Biochemist: The target is the SUF system FeS cluster assembly SufBD core domain-containing protein from Gammaproteobacteria: MEEGAVVRIAPGTVVEKPILLQFLSRAGQPVMSHPRVLVEAGSRSEATLIEHYTGETEAANFTNVVAELMLDRGAILAHYKLQEAPLGDMHVASIHVEQGRDTRYTSYNLSLGGALVRNDLISDLNGQGAETNFWACSSVRVVSTSITTPR

The starting minibinder is: MPRTYLARYDGEWYLLIVKDDGAILLNLKDPSPQEVTYDDDPDEPEFYDEDGNLLEFDEDDYIELR

A model of the two together, with the target as the first chain:
């Protein structure tokens, strides 16, 4: 059973409404899932992507995500991961971001539930002026890190 | 039980995160947590900024994330 999403944003498009991807665990026995997420952000596009993960209390689900995000020249992407899965759930993600010239990718990790979560993010900065930012929030604290290439 | 909403207010999109010990509002374009207060109406809670002003979220763009 394949799970996943493909998001393609046309060049020059500013998507004003956040794009919401929900990954909802079904009730019953423990489930292992392997969602695949593919995002193609066209040149000079702007968008906000929200991935929302939930699960039933004491279901003990395991989720293993592979995500590939491709940002073409000048694209701006804000990427939220809302983790609300409960204690006993496990979530592992491999997130690969390819950034062209003058792109901006910002990763926001919001840990709102009790699940054990590991996100491995690799960003390939393939052009001048590419910027990658990392934010983590676990209540009212926000922590950020910026990585840029020279212009 | 924590409640999380995706909501639009004054032309901008926010995450509204409600926990037992408080609520925060995050602008999705420039995250800077703001503390908000709320009355806990079980049917339709109302949220207020730090100055006591009612946050009037757009009715069509006010979604509880479950």

Structural biologist: Every structure here is modelled, and every effect on binding comes from a computed interface score rather than an experiment.

Biochemist: What does T4R/W13L/P31W/R66H do to the binder?

Structural biologist: Originally, T4 hydrogen-bonds to target E84, W13 engages target E16, K17 and P18, P31 rests on target Y108, and R66 grazes target Q22, H52 and T54. The mutant is a far poorer predicted binder and cannot be placed reliably. Shrinking W13 or crowding position 31 could be responsible, but neither is isolated.

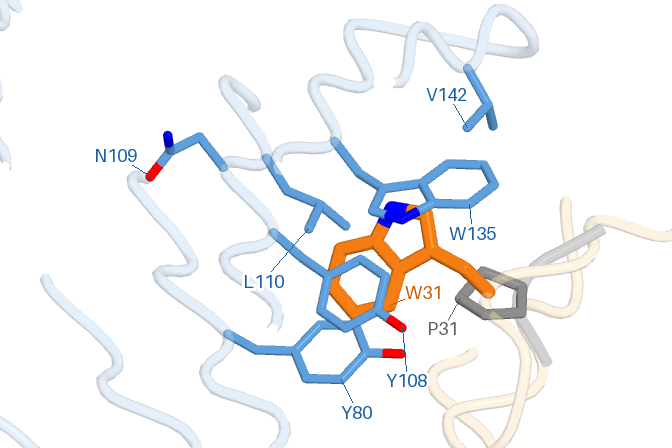
P31W is overlaid on the parent's pose near target Y80 and Y108, with the old side chain gray, the new orange and target residues blue. Here and below, any dashes link polar atoms that lie close in one sampled model; the description keeps to bonds found in a majority of the models.

Biochemist: And L26V alone?

Structural biologist: L26 lightly brushes target L110. The mutant is inferior by the score. Valine lies against target Y80, the pose shifts, and a backbone hydrogen bond to that tyrosine passes from binder L28 to N27. The shorter side chain may seat the binder less well.

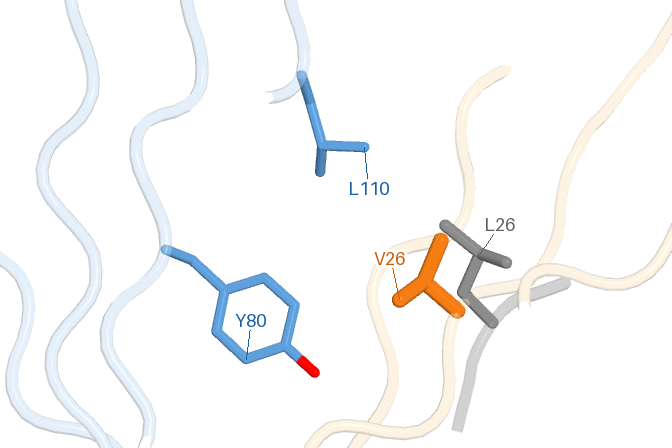
L26V is shown with target Y80 and L110.

Biochemist: What about T4H/W13M/P31T/R66Y?

Structural biologist: These positions again start with contacts to target E84, E16 through P18, Y108 and, faintly, the H52 area. By the score, this mutant is far inferior, with no dependable pose. Losing tryptophan's broad ring is one possible cause. The starting design remains the parent sequence.

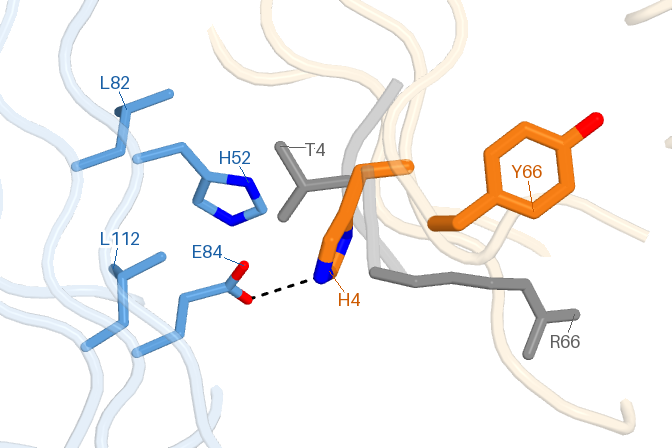
T4H and R66Y appear with target H52, L82, E84 and L112.

Biochemist: How does I17L/P31G fare?

Structural biologist: I17 sits against target L112, and P31 against target Y108. This is a better predicted binder and becomes the parent sequence. L17 keeps the same contact, while new hydrogen bonds run from the binder's backbone at G31 and N27 to target Y80, and at D30 to target Y108. Small, flexible glycine may let that stretch approach, although the two replacements are not separated.

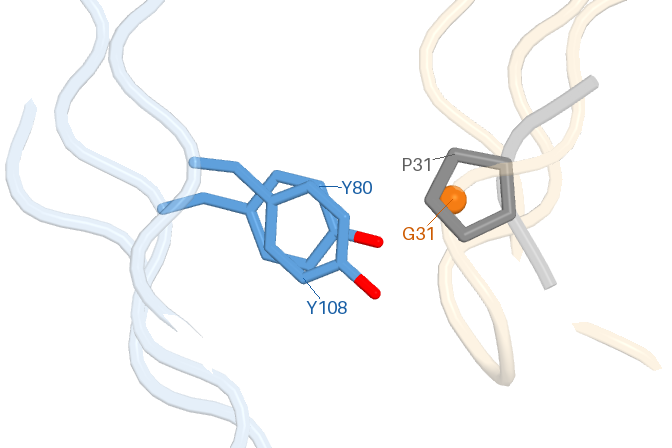
P31G is shown beside target Y80 and Y108.

Biochemist: What happens with P2R?

Structural biologist: P2 has no lasting contact with the target. The mutant is superior by the score and is carried forward. Arginine forms a salt bridge with target E84, lies against target L112 and hydrogen-bonds to its backbone. Those contacts may help, but so might simply removing proline from a strand.

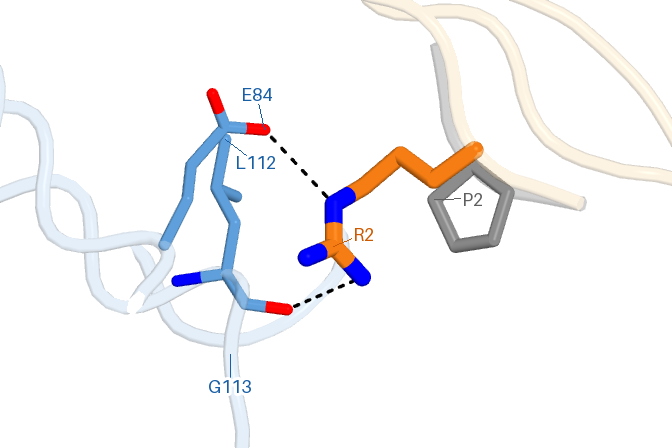
P2R appears with target E84, L112 and G113.

Biochemist: And K29P/D30N?

Structural biologist: K29 skims target Y80 and Y108, and D30's backbone bonds to the latter. The result is a poorer predicted binder. N30 keeps that bond, P29 grazes target A78 and binder L15 meets target Y80, but binder R2 loses its salt bridge and W13 its hold on target E16. Proline may constrain the loop and disturb the fit farther away.

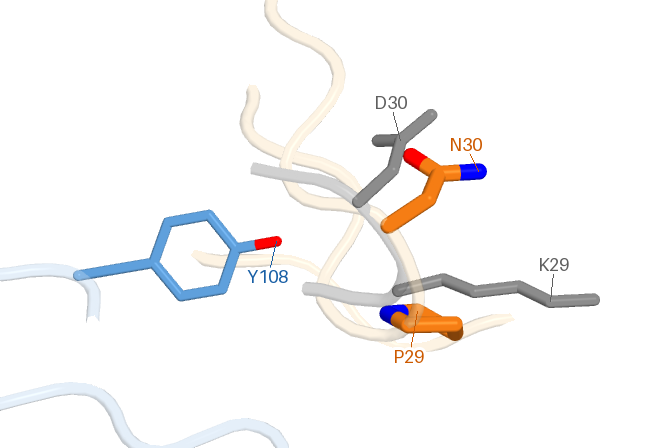
K29P and D30N are drawn with target Y108.

Biochemist: What comes of R2Y/T4R/R8N/G31M?

Structural biologist: R2 and T4 engage target E84, R8 pairs with target E16, and G31's backbone bonds to target Y80. The mutant is far inferior by the score. No trustworthy pose emerges, so lost charge pairs and crowding at position 31 are only possible explanations.

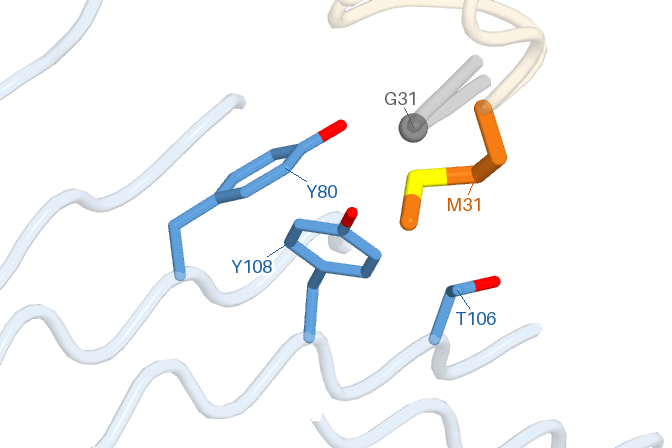
G31M is shown with target Y80, T106 and Y108.

Biochemist: How about K19A?

Structural biologist: In the current parent sequence, K19 makes no persistent target contact. Predicted binding is about the same, so lysine stays. Alanine meets target V140 while binder L26 leaves target L110, perhaps an even trade.

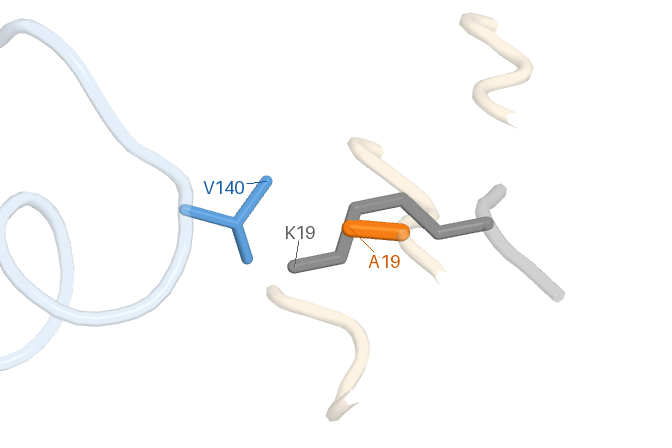
K19A appears beside target V140.

Biochemist: And R2P/Y5F/E50K/R66N?

Structural biologist: R2 holds target E84 and L112, Y5 and E50 have no regular target partners, and R66 brushes target Q22, L24, H52 and T54. The mutant is comparable by the score and is not kept. P2, F5 and K50 make no stable contacts, but N66 hydrogen-bonds to target E84, and binder L65 engages target Q22 and H52. These gains may offset the return of proline.

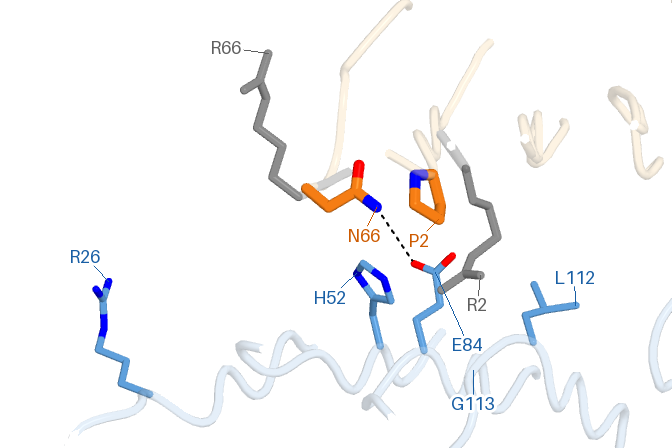
R2P and R66N are drawn with target R26, H52, E84 and L112.

Biochemist: What does L17I/K19A/T37S/R66N give?

Structural biologist: L17 touches target L112, K19 and T37 lack steady contacts, and R66 skims the area around target H52. It is a roughly equivalent predicted binder, leaving the parent sequence unchanged. I17 reaches target L112 and V140, A19 grazes the latter, and N66 again bonds to target E84. Either leucine or isoleucine seems to suit this nonpolar patch.

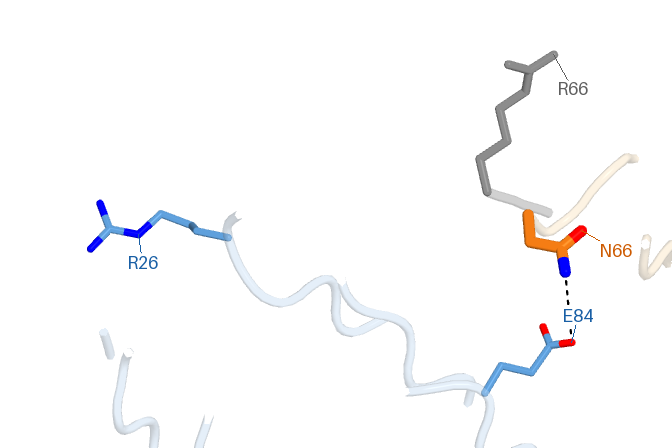
R66N is shown with target R26 and E84.

Biochemist: What about R2Q alone?

Structural biologist: That replaces the arginine contacting target E84 and L112. The mutant is about level by the score, and R2 stays. Glutamine finds no lasting partner, while binder L65 settles against target L20 and H52. The salt bridge therefore looks dispensable, and the earlier gain may owe more to removing proline.

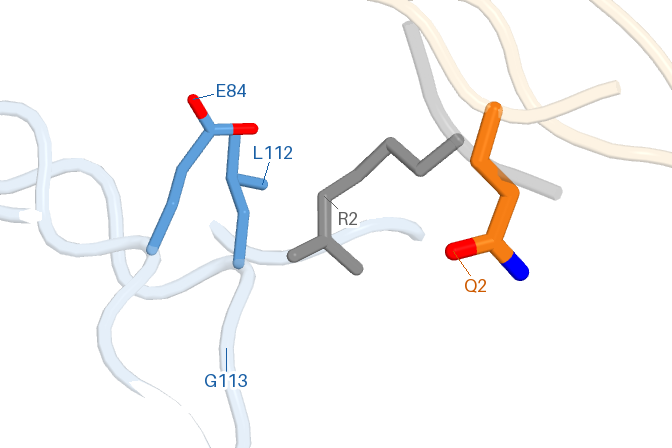
R2Q appears with target E84, L112 and G113.

Biochemist: And R2I/Y5F/E44P/L65Y?

Structural biologist: R2 has those same partners, Y5 and E44 have no steady ones, and L65 lightly touches target L20, Q22, H52 and L82. A far poorer predicted binder results. I2 rests on target E84 and L112, and Y65 on target L20 and H52, but binder R8 and W13 lose contacts with target E16. The bulky tyrosine or the new proline may alter how the binder sits.

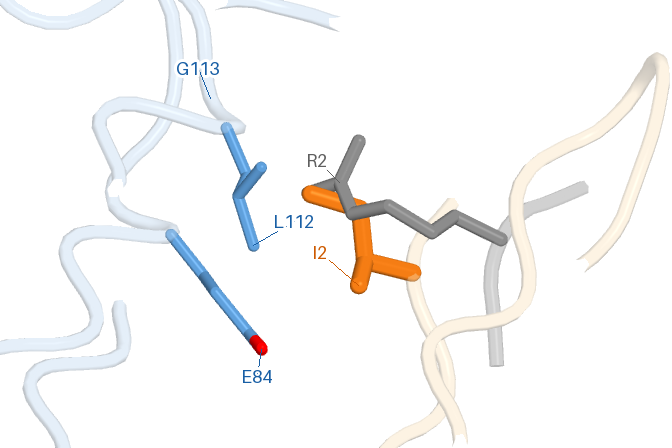
R2I is drawn beside target E84, L112 and G113.

Biochemist: How does T4I/D10N/Y62F/L65I compare?

Structural biologist: T4 hydrogen-bonds to target E84, D10 and Y62 lack stable contacts, and L65 only skims its patch. Superior by the score, this becomes the parent sequence. I4 lies against target E84, while I65 meets target L20 and bonds through its backbone to target Q22. Binder M1, L6 and R66 gain packing with target L112, P18 and H52, respectively, though binder R2 loses its salt bridge and both it and L26 lose packing. Isoleucine favors strands and may steady these two, but no single replacement can be credited.

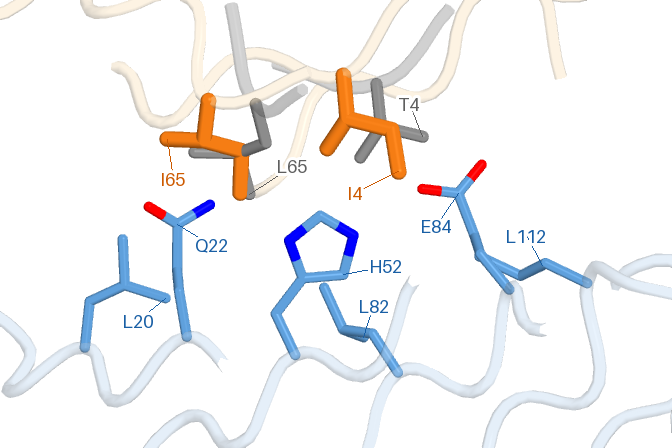
T4I and L65I are shown with target L20, Q22, H52 and E84.

Biochemist: What happens with W13A/L28R?

Structural biologist: W13 covers target K17 and P18 and bonds to the backbone of target E16, while L28 lies against target P18 and Y80. The mutant is far inferior by the score, and its placement is uncertain. Removing a large ring and introducing a charge probably disrupts their shared nonpolar patch.

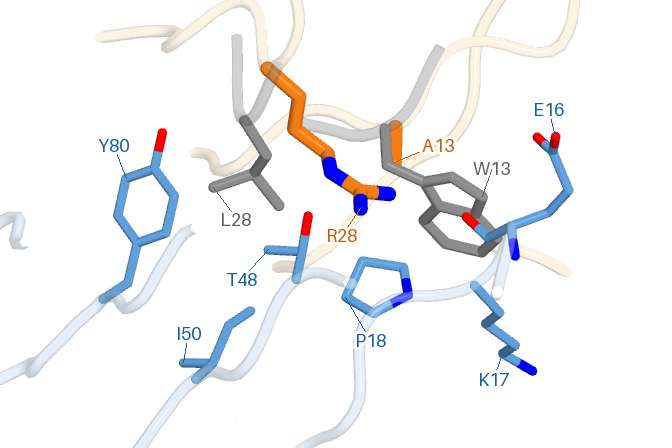
W13A and L28R are overlaid on the parent's pose near target E16, K17, P18 and Y80.

Biochemist: And M1P/D61P?

Structural biologist: M1 rests on target L112, and D61 just reaches target K17. This is a poorer predicted binder. P1 still meets target L112, while P61 has no lasting contact. Losing an acid near lysine or stiffening the loop might matter, but the contacts explain little.

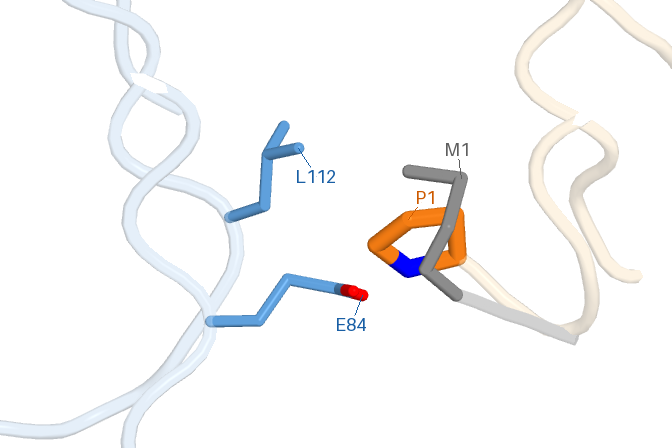
M1P appears with target E84 and L112.

Biochemist: What about I24V/P33T?

Structural biologist: Neither original residue consistently touches the target. The score is essentially unchanged, and the mutant is not adopted. The new residues also lack steady contacts, which probably explains the tolerance. Elsewhere, binder L28 picks up target I50, and binder I4 leaves target E84.

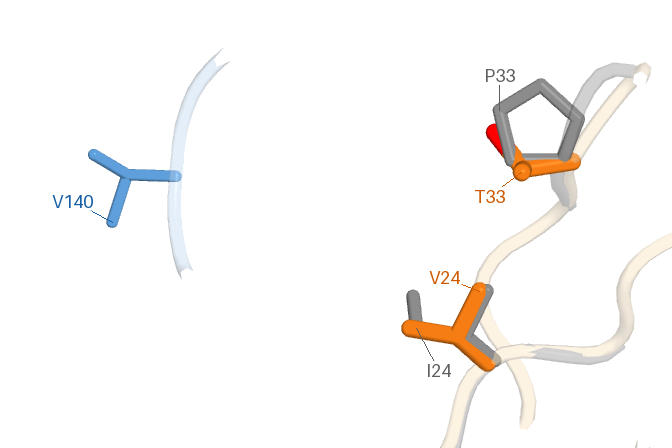
I24V and P33T are drawn with target V140.

Biochemist: Which design is best overall?

Structural biologist: The one carrying P2R/T4I/D10N/I17L/P31G/Y62F/L65I, a far better predicted binder than the start, with a confidently modelled interface: MRRIYLARYNGEWYLLLVKDDGAILLNLKDGSPQEVTYDDDPDEPEFYDEDGNLLEFDEDDFIEIR

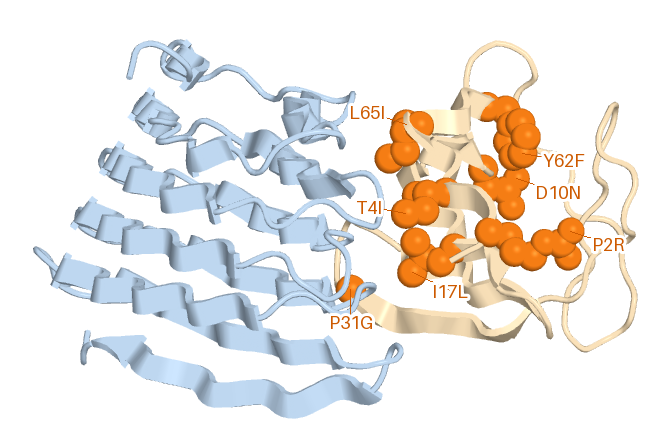
The final complex shows the target in pale blue and the binder in pale orange, with side chains that differ from the start as orange spheres.

Biochemist: What does this target want from a binder?

Structural biologist: The predictions favor nonpolar side chains supported by backbone hydrogen bonds. Binder W13, L6 and L28 gather around target P18, L26 and L28 cover target Y80, and L15 meets target L82. The binder's backbone at 27, 28, 30 and 31 bonds to target Y80 and Y108, apparently helped by glycine at 31. Isoleucines at binder positions 4 and 65 fit against target E84 and L20, M1 covers target L112, and R66 pairs with target E84, though asparagine there is tolerated in earlier mutants. Position 2 accepts arginine or glutamine.

The predictions disfavor shortening binder L26 to valine. With less certainty, because the replacements come in groups, they also argue against losing W13, charging position 28, enlarging position 31, placing bulky polar residues at 4 or tyrosine at 65, and adding prolines to the binder's loops.